The target is UPF0178 protein Lmo1456, a bacterial protein.

Target sequence: MECVPQILVDADACPVKAEIKQVAKEFQLEVTFVASFNHYSVNTNGENWIFVDTGKESADMRMMNLAKKGDIIVTQDIGLASILLAKGTFVFSNRGELYREEEMSLMLDIRYRHAKERQQGKYSKGPKAMSDQDRSLFKDRLTTFLQNK
Starting binder, the first parent: SPKKQTLKKNGKTLEVTIQDDGAIELSGNFKLSKKAQEKAKKLSKEELKKKLIKLLPESKDQISKLTKKKAVNLYAIVENFLKNQ

This is the structural model for those sequences.
């Protein structure tokens, strides 16, 4: 018997928590937000939250321990995404793009080059702020994925 | 071993589990505000733990291991839940 999938969210830098909650409710999926205790205002109605004490490494470890095959993951961390994809999960960026395992080496190489270029004074664009259209697109992308699953 | 404790107030619930590794699992109705955090920070770690054990007696062993940061935030959440609706 296959486990019912859950949605696990790397919550500290996730701007689309409301959209995730809305979609999860529509599909009757459990949502768990994993976060450190930071300067974070939390107001919640029934979602599961796991608060870890120290930094990003503790949240990554908790996410890796909780994730099961078939789970849906939301994270902007390419390194964590690579690990969780290998566990048979579906991993989405904060913009609703599905990470593919075959593309992980290229994405990590691109991130390394951009960091090196910034060190050498070369310009590259960082992530843009989330617009209402970006939030709606995230919601649409996750909804479409869940409808076709 | 960790036990889930359920707090109920005015028709709302807050479920709390404190794991042996110090992770705090919460579900139900709660909030964490900056005002509540600042108020709780004025208490020492040991005062916070004493208050938390009275509120969550089945989690005594796990509460004894909390860092001050976790004790501040957990106390802020639980006291706000019980005082405010």
């Amino acid at each position: 018997m296959e486990c019912v999938p859950q949605i696990l969210v790397d919550a500290d830098a996730c701007p689309v928590k409301a959209e995730i909650k809305q979609v999860a409710k529509e599909f009757q999926l459990e949502v768990t937000f994993v976060a450190s205790f930071n300067h974070y205002s939390v107001n919640t109605n029934g979602e599961n939250w796991i608060f870890v004490d120290t930094g990003k490494e503790s949240a990554d470890m908790r996410m890796m321990n909780l994730a099961k095959k078939g789970d849906i993951i939301v994270t902007q961390d390419i390194g964590l995404a690579s690990i969780l994809l290998a566990k048979g999960t579906f991993v989405f960026s904060n913009r609703g793009e599905l990470y593919r395992e075959e593309e992980m080496s290229l994405m990590l190489d691109i991130r390394y080059r951009h960091a090196k270029e910034r060190q050498q004074g070369k310009y590259s664009k960082g992530p843009k702020a989330m617009s209402d259209q970006d939030r709606s697109l995230f919601k649409d992308r996750l909804t479409t994925f869940l409808q076709n699953k | 071993s960790p036990k889930k404790q359920t707090l109920k107030k005015n028709g709302k619930t807050l479920e709390v589990t404190i794991q042996d590794d110090g992770a705090i699992e919460l579900s139900g109705n709660f909030k964490l505000s900056k005002k509540a955090q600042e108020k709780a920070k004025k208490l020492s770690k040991e005062e916070l733990k004493k208050k938390l054990i009275k509120l969550l007696p089945e989690s005594k062993d796990q509460i004894s291991k909390l860092t001050k940061k976790k004790a501040v935030n957990l106390y802020a959440i639980v006291e706000n839940f019980l005082k405010n609706q």

Structures and outcomes alike are computed: every effect on binding reported here comes from scoring modelled interfaces, not from an experiment.

Q: The first step changes two neighboring strands of the binder, p.Ile24Tyr on strand 3 and p.Phe30Val on strand 4. Ile24 packs against the target's Phe37 and pairs backbone to backbone with its Phe51. Phe30 covers the target's Val42, Thr44, Trp49 and Phe51, and its backbone bonds to Thr44. Can a larger ring at one position make up for a smaller side chain at the other?

A: The pair ranks far lower than the parent, which stays in place. The model finds no reliable placement for the variant, so there are no new contacts to read. Valine probably offers too little surface where phenylalanine covered four residues, but the two substitutions are not separated.

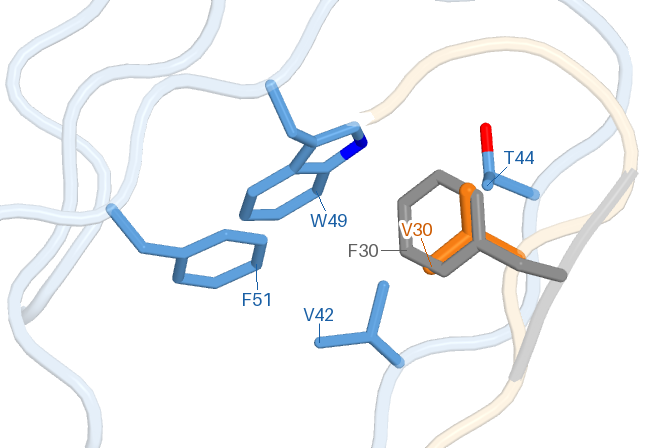
Close-up of p.Phe30Val laid onto the earlier design's pose, with the old side chain gray, the new one orange and the target's Val42, Thr44, Trp49 and Phe51 blue. Each close-up shows one of several predicted models, with close polar atoms joined by dashes; the description keeps to bonds found in a majority of the models.

Q: The next step pairs p.Asn29Lys on strand 4 with p.Lys70Tyr on helix 4. Asn29 hydrogen-bonds to the target's Asn45, while Lys70 lies against its Phe37 and Asp53. What happens when the lysine moves to the strand and the helix gains an aromatic ring?

A: Very little: the variant ranks level with the parent, which is kept. Tyr70 still packs on Phe37 and Asp53, adds Val52, and hydrogen-bonds to the backbone of Val52 and Asp53. Lys29 makes only slight contact with Thr44 and Asn45. A gain on the helix may be offsetting the lost Asn45 bond.

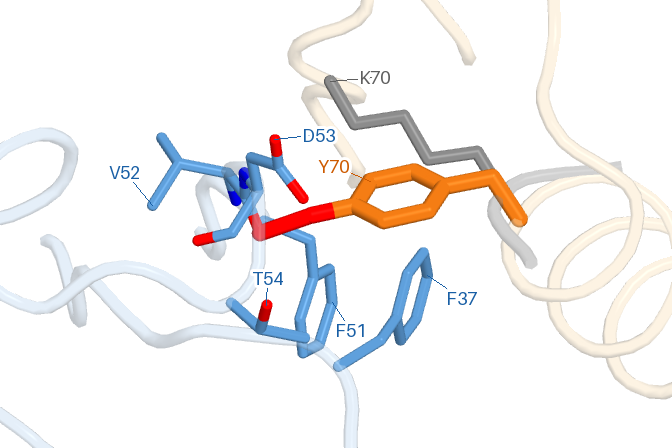
Close-up of p.Lys70Tyr, with the target's Phe37, Phe51, Val52, Asp53 and Thr54.

Q: Now p.Asn29Asp on strand 4 joins p.Asn73Val on helix 4. Asn29 holds its hydrogen bond to the target's Asn45, and Asn73 rests on Phe37. Is it worth giving up one polar group for a charge and another for a greasy side chain?

A: Yes, by the model: the pair ranks higher, and both substitutions carry forward into a new parent. Val73 still packs on Phe37, where a nonpolar side chain plausibly suits the aromatic ring better. Asp29 has only faint contact with Thr44, Asn45 and Gly46. Elsewhere, the binder's Glu25 gains a salt bridge with the target's Arg62. The step does not show which substitution helps.

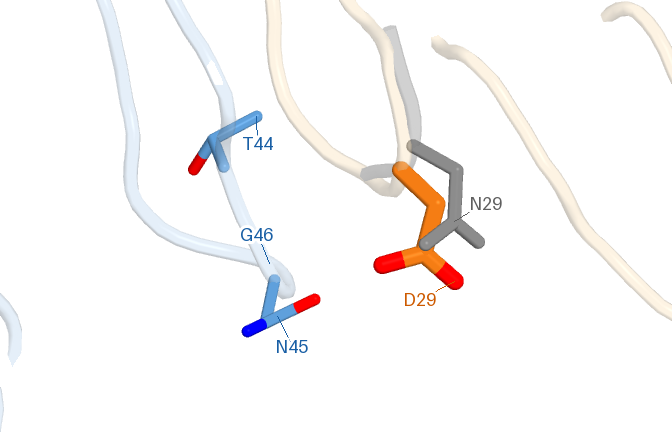
Close-up of p.Asn29Asp, with the target's Thr44, Asn45 and Gly46.

Q: Asp21, in a loop, forms a salt bridge with the target's Arg62. Phe30, on strand 4, packs on Val42, Thr44 and Trp49 and bonds through its backbone to Thr44. Do p.Asp21Glu and p.Phe30His preserve these roles?

A: Only partly, and the variant is much less likely to bind, by the model; the parent is unchanged. Glu21 keeps the salt bridge but comes near the target's Glu57, a like charge. His30 hydrogen-bonds to Tyr40 and to the backbone of Gly46, yet packs only on Trp49. The likely cost is nonpolar cover over Val42, which a more polar ring does not restore.

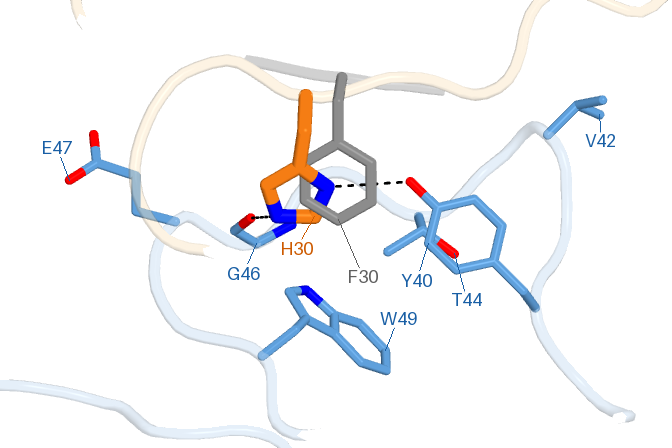
Close-up of p.Phe30His, with the target's Tyr40, Val42, Thr44, Gly46, Glu47 and Trp49.

Q: This step sets p.Gln37Glu on helix 1 beside p.Lys69Met on helix 4. Gln37 hydrogen-bonds to the backbone of the target's Tyr40; Lys69 packs on Phe37 and hydrogen-bonds to Asn38. Can a charge and a nonpolar chain take over?

A: The prediction falls steeply, so neither is carried forward. Glu37 turns to His39, bonding to it and packing on it, while Met69 keeps Phe37 but loses the Asn38 bond. Leu32 also loses its packing on Val42 and Phe51. Two polar links are gone, a plausible cost, though the blame cannot be divided.

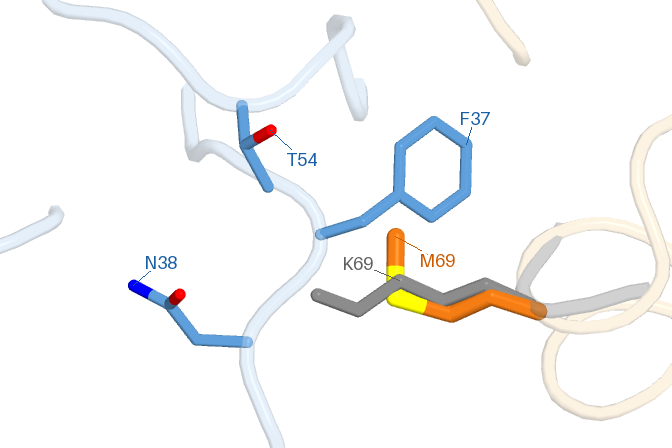
Close-up of p.Lys69Met, with the target's Phe37, Asn38 and Thr54.

Q: What if both sides of the target's Phe37 change, with p.Ile24Trp on strand 3 and p.Lys70Met on helix 4? Ile24 packs on Phe37 and pairs with the backbone of Phe51. Lys70 packs on Phe37 and forms a salt bridge with Asp53.

A: The variant ranks far below the parent, which remains. Trp24 keeps the backbone pairing but packs on Phe51 instead of Phe37. Met70 packs on Phe51, Val52 and Asp53, without the salt bridge. Methionine cannot answer Asp53's charge, and Phe37 loses both partners; either could contribute.

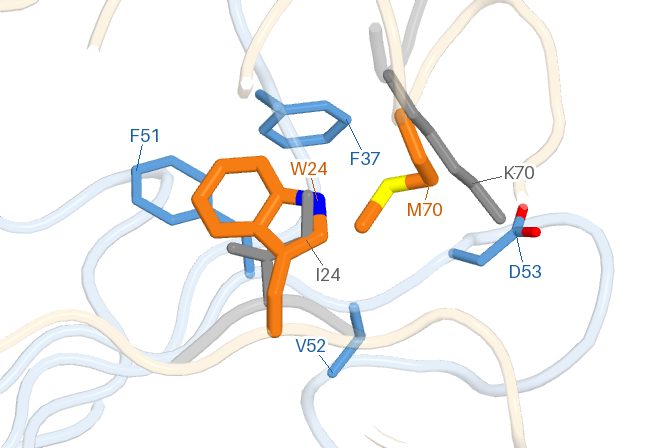
Close-up of p.Ile24Trp and p.Lys70Met, with the target's Phe37, Phe51, Val52 and Asp53.

Q: Consider p.Asp21Gln in the loop with p.Leu32Tyr on strand 4. Asp21 forms the salt bridge with the target's Arg62. Leu32 packs on Val42 and Phe51 and pairs with the backbone of Val42. Does either site accept a neutral or a bulkier replacement?

A: Together they make binding much less likely, by the model, and the parent stands. Gln21 has no lasting contact with the target, as might be expected once the charge facing Arg62 is removed. Tyr32 keeps the backbone pairing and Val42 but loses Phe51.

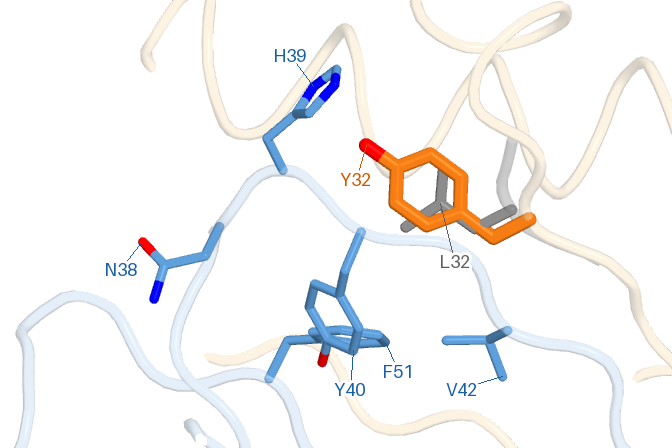
Close-up of p.Leu32Tyr, with the target's Asn38, His39, Tyr40, Val42 and Phe51.

Q: Two milder substitutions come next: p.Phe30Tyr on strand 4 keeps an aromatic ring, and p.Lys70Arg on helix 4 keeps a positive charge. Phe30 covers the target's Val42, Thr44 and Trp49; Lys70 packs on Phe37 and pairs with Asp53. Is similarity enough?

A: No. The step ranks far lower, and nothing is adopted. Arg70 repeats the listed contacts of lysine, while Tyr30 keeps Thr44 and Trp49 but loses Val42. The added hydroxyl may sit poorly in a nonpolar contact, though the contacts alone hardly explain so large a drop.

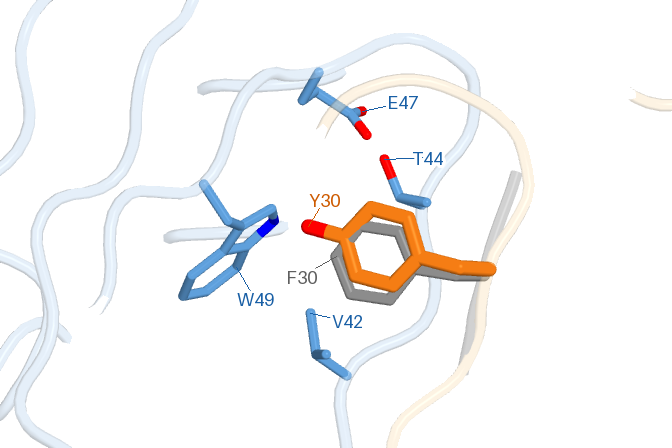
Close-up of p.Phe30Tyr, with the target's Val42, Thr44, Glu47 and Trp49.

Q: The loop's Asp21, paired with the target's Arg62, becomes glutamate again in p.Asp21Glu, now alongside p.Lys69Ala on helix 4. Lys69 packs on Phe37 and hydrogen-bonds to Asn38. What do one longer and one much shorter side chain do?

A: They lower the ranking, plainly though not drastically, and the parent holds. Glu21 loses the salt bridge and only grazes Asp53; Ala69 only grazes Asn38. Alanine is too small to replace lysine's reach, a likely part of the loss.

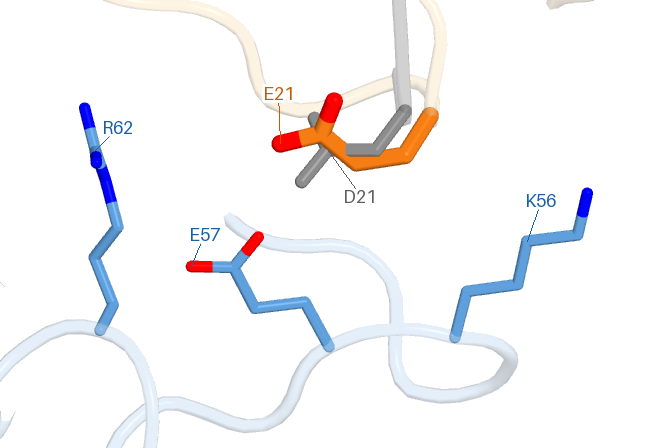
Close-up of p.Asp21Glu, with the target's Lys56, Glu57 and Arg62.

Q: Here two polar side chains give way to nonpolar ones: p.Ser27Ala on strand 3 and p.Gln37Leu on helix 1. Ser27 packs on the target's Asn48, and Gln37 hydrogen-bonds to the backbone of Tyr40. Does the trade pay?

A: By the model, the pair is much less likely to bind, and the parent carries on. Ala27 barely meets Glu47 and Asn48. Leu37 packs on Tyr40 but cannot make the side-chain hydrogen bond. Leu32 also loses Val42 and Phe51, so the damage may reach beyond the altered sites.

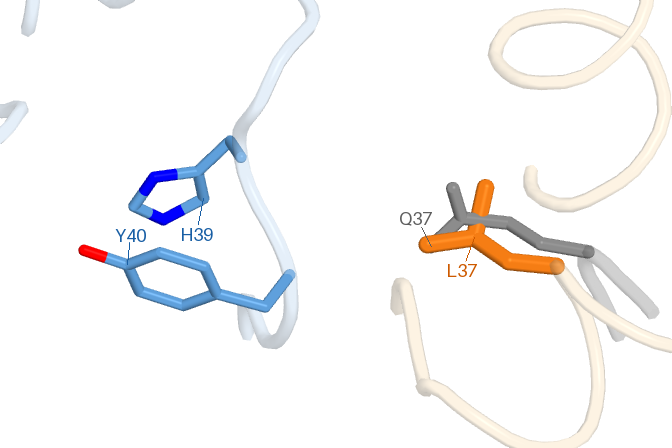
Close-up of p.Gln37Leu, with the target's His39 and Tyr40.

Q: Strand 3 takes both changes this time, p.Ile24Pro and p.Leu26Phe. Ile24 packs on the target's Phe37 and pairs with the backbone of Phe51; Leu26 pairs with the backbone of Trp49 and packs on Phe51. Will the strand tolerate them?

A: The ranking drops a long way, leaving the parent as it was. The modelled backbone pairings survive, and Phe26 still packs on Phe51, but Pro24 no longer packs on Phe37. That missing nonpolar contact is a reasonable suspect, with the effect of Phe26 unresolved.

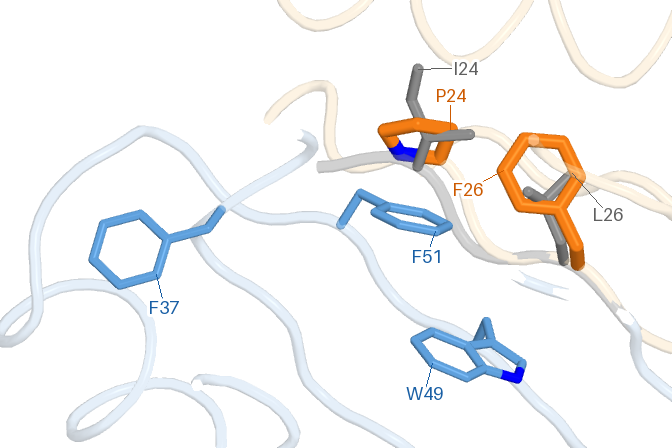
Close-up of p.Ile24Pro and p.Leu26Phe, with the target's Phe37, Trp49 and Phe51.

Q: On strand 4, Asp29 has only slight contact with the target's Thr44, Asn45 and Gly46, and Lys31 packs on Asn43. Could p.Asp29Gln and p.Lys31Leu engage them better?

A: Locally, perhaps, yet the variant ranks lower and is not kept. Gln29 hydrogen-bonds to Asn45 and packs on it, while Leu31 still packs on Asn43. Meanwhile Ile24, Lys70 and Val73 all lose their packing on Phe37, which may outweigh the local gain. Why they shift is not clear from the contacts.

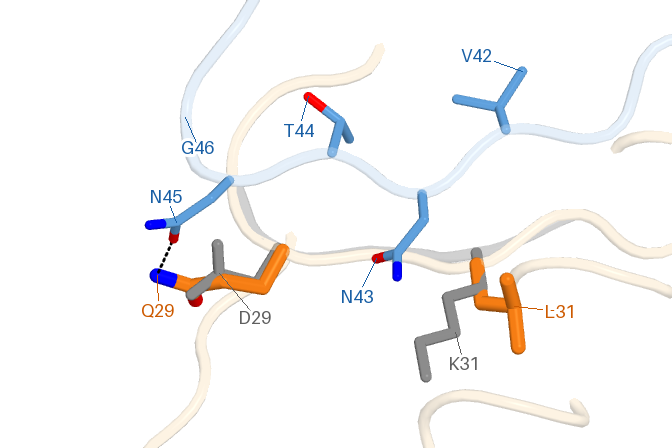
Close-up of p.Asp29Gln and p.Lys31Leu, with the target's Val42, Asn43, Thr44, Asn45 and Gly46.

Q: Leu32 on strand 4 packs on the target's Val42 and Phe51 and pairs with the backbone of Val42. Lys34 on helix 1 packs on Tyr40. Are p.Leu32Val and p.Lys34Arg, both close in character, safe exchanges?

A: The model puts this pair far below the parent, which continues. Val32 keeps Val42 and the backbone pairing and adds Tyr40, but loses Phe51, plausibly because it is smaller. Arg34 only skims His39 and Ser41. Glu25 also loses its salt bridge with Arg62.

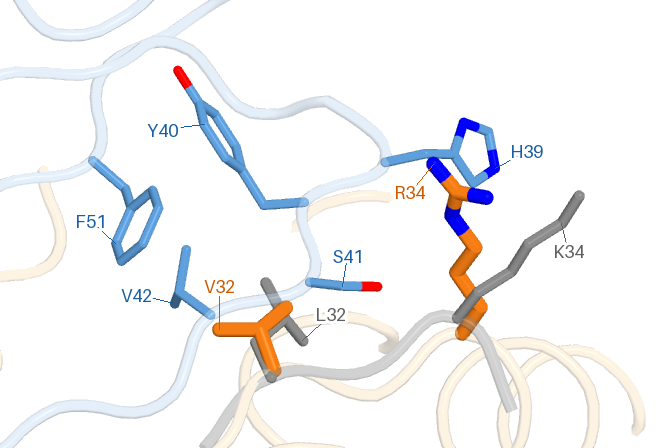
Close-up of p.Leu32Val and p.Lys34Arg, with the target's His39, Tyr40, Ser41, Val42 and Phe51.

Q: With p.Asp29Glu on strand 4 and p.Lys34Arg on helix 1, both charges are conserved. Asp29 lightly touches the target's Thr44, Asn45 and Gly46; Lys34 packs on Tyr40. Does extra size help?

A: It does not: the step ranks lower, and the parent is retained. Glu29 now packs on Asn45, but Arg34 gives up Tyr40 for weak contact with His39 and Ser41. That lost packing may matter, though the pair does not isolate it.

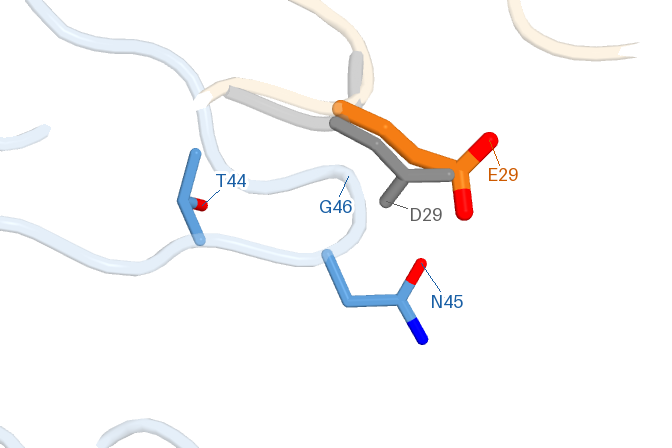
Close-up of p.Asp29Glu, with the target's Thr44, Asn45 and Gly46.

Q: Next, p.Asp29Asn returns strand 4 to its starting residue, while p.Lys70Gln alters helix 4. Asp29 has only slight contacts near the target's Asn45; Lys70 packs on Phe37 and forms a salt bridge with Asp53. Can neutral amides serve at both places?

A: They can, by prediction: the variant ranks higher, and both substitutions enter the new parent, alongside the earlier Val73. Asn29 regains its hydrogen bond to Asn45. Gln70 keeps Phe37 and exchanges the salt bridge for a hydrogen bond to Asp53. Amides can hydrogen-bond without a charge, which may suit both sites, but their shares of the gain are unknown.

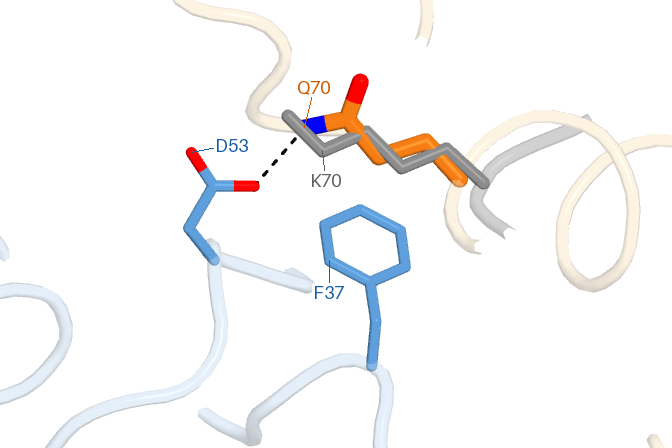
Close-up of p.Lys70Gln, with the target's Phe37 and Asp53.

Q: What do two charge reversals do away from the main contacts? p.Lys3Glu lies in a loop with no steady contact with the target, and p.Lys41Glu is on helix 1, where Lys41 just reaches the target's His39.

A: The ranking is essentially unchanged, and the parent stays. Glu3 still touches nothing, and Glu41 still only brushes His39. With so little contact before or after, a small effect is unsurprising.

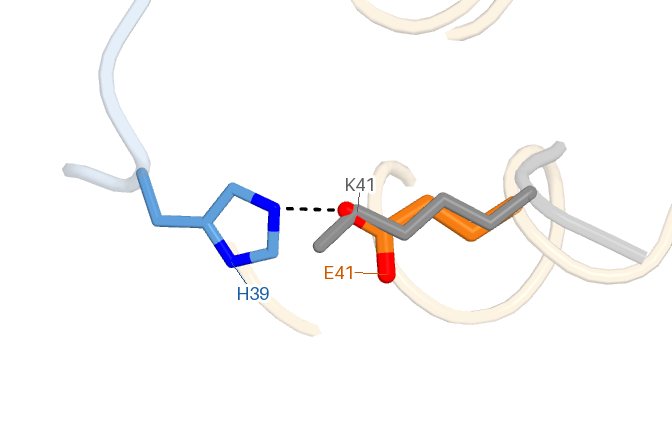
Close-up of p.Lys41Glu, with the target's His39.

Q: Helix 1 now receives p.Gln37Val together with p.Lys41Glu. Gln37 packs on the target's His39 and hydrogen-bonds to the backbone of Tyr40; Lys41 has slight contact with His39. Is the glutamine's bond essential?

A: Apparently not here, since the variant is about as likely to bind as the parent, by the model. The parent is kept. Val37 packs on Tyr40, and the binder's Lys34 and Lys69 gain hydrogen bonds to that same residue. These may compensate for the lost bond; Glu41 has no steady contact.

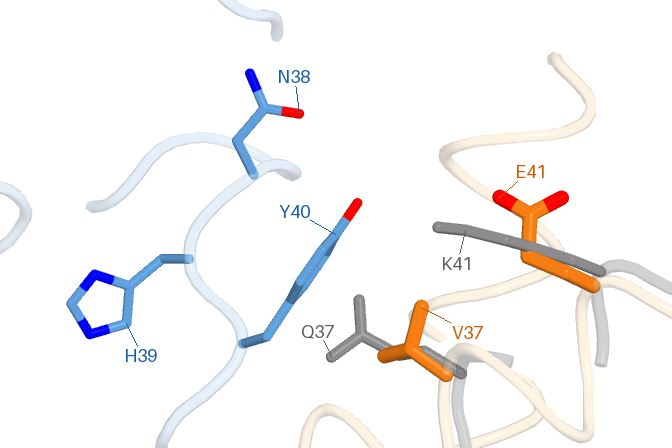
Close-up of p.Gln37Val and p.Lys41Glu, with the target's Asn38, His39 and Tyr40.

Q: Would nonpolar side chains work on both helices, with p.Gln37Ile on helix 1 and p.Gln70Val on helix 4? Gln37 packs on the target's His39 and bonds to the backbone of Tyr40. Gln70 packs on Phe37 and hydrogen-bonds to Asp53.

A: This one ranks lower, so the parent keeps its glutamines. Ile37 packs on Tyr40, and Val70 packs on Phe37 and Asp53, but neither side chain can hydrogen-bond. Losing both polar links at once may explain the drop.

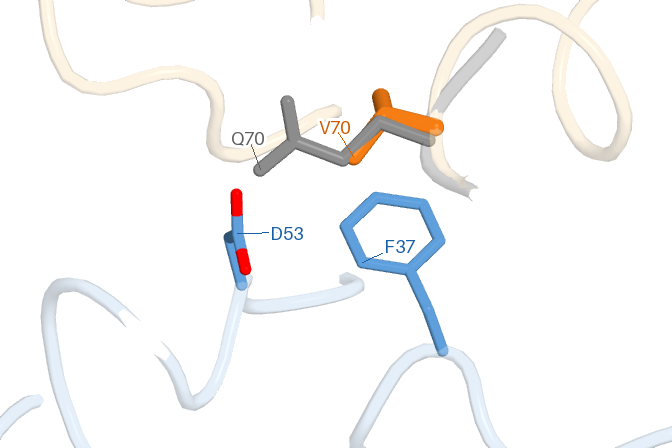
Close-up of p.Gln70Val, with the target's Phe37 and Asp53.

Q: Finally, p.Phe30Lys on strand 4 is combined with p.Lys69Tyr on helix 4. Phe30 packs on the target's Val42, Thr44 and Trp49 and bonds through its backbone to Thr44; Lys69 packs on Phe37. Can a charge replace the strand's ring while the helix gains one?

A: The model ranks the result far lower, and the parent survives. Tyr69 packs on Phe37 and Asn38 and hydrogen-bonds to the backbone of Phe37. Lys30 bonds to the backbone of Glu47 but packs only on Trp49. A charged side chain is a poor match for the nonpolar cover phenylalanine gave, and backbone pairings at Gly28 and Leu32 also disappear.

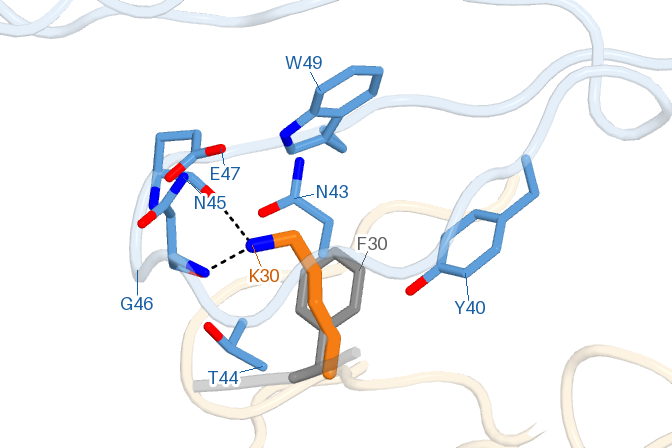
Close-up of p.Phe30Lys, with the target's Tyr40, Asn43, Thr44, Asn45, Gly46, Glu47 and Trp49.

Q: Which design stands highest, and what does this target want from a binder?

A: The best is the parent from the p.Asp29Asn and p.Lys70Gln step. It differs from the start only by p.Lys70Gln and p.Asn73Val, and ranks far higher.

Best design: SPKKQTLKKNGKTLEVTIQDDGAIELSGNFKLSKKAQEKAKKLSKEELKKKLIKLLPESKDQISKLTKKQAVVLYAIVENFLKNQ

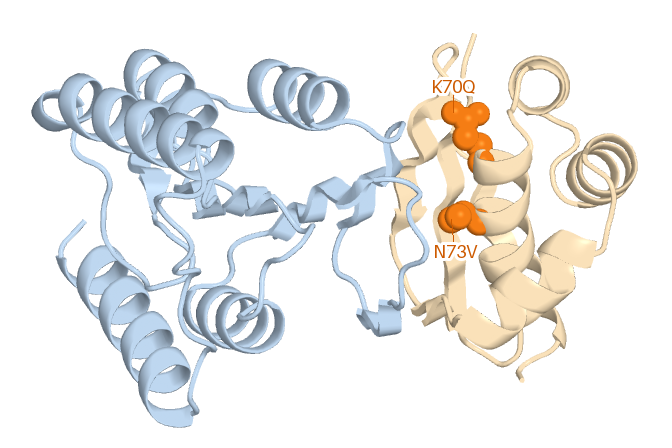
The whole final complex, with the target pale blue, the binder pale orange and the side chains that differ from the start shown as orange spheres.

The predictions favor a nonpolar core on the binder's two edge-pairing strands. Position 30 wants phenylalanine over the target's Val42, Thr44 and Trp49: valine, histidine, tyrosine and lysine all come with large drops. Position 32 favors leucine, which reaches both Val42 and Phe51, and position 24 favors isoleucine against Phe37. Their replacements also fall far, though always alongside a second substitution.

Around that core, polar groups need matching partners. Aspartate at 21 suits Arg62; glutamate and glutamine appear only in losing pairs. Asparagine at 29 can bond to Asn45, but other residues there give mixed results. On helix 4, valine at 73 and glutamine at 70 belong to the best design, meeting Phe37 and, from 70, Asp53. Lysine at 69 is the safer choice, since methionine, alanine and tyrosine all sit in losing pairs. Position 37 is more forgiving: glutamine is kept, yet valine does about as well in its pair. Position 41 tolerates a charge reversal.

What to avoid, then, is polarity or lost bulk in the strand core, and nonpolar replacements that leave Asp53 or Arg62 without a polar partner. Because every step changes two residues, these remain leanings of the model, not proven rules.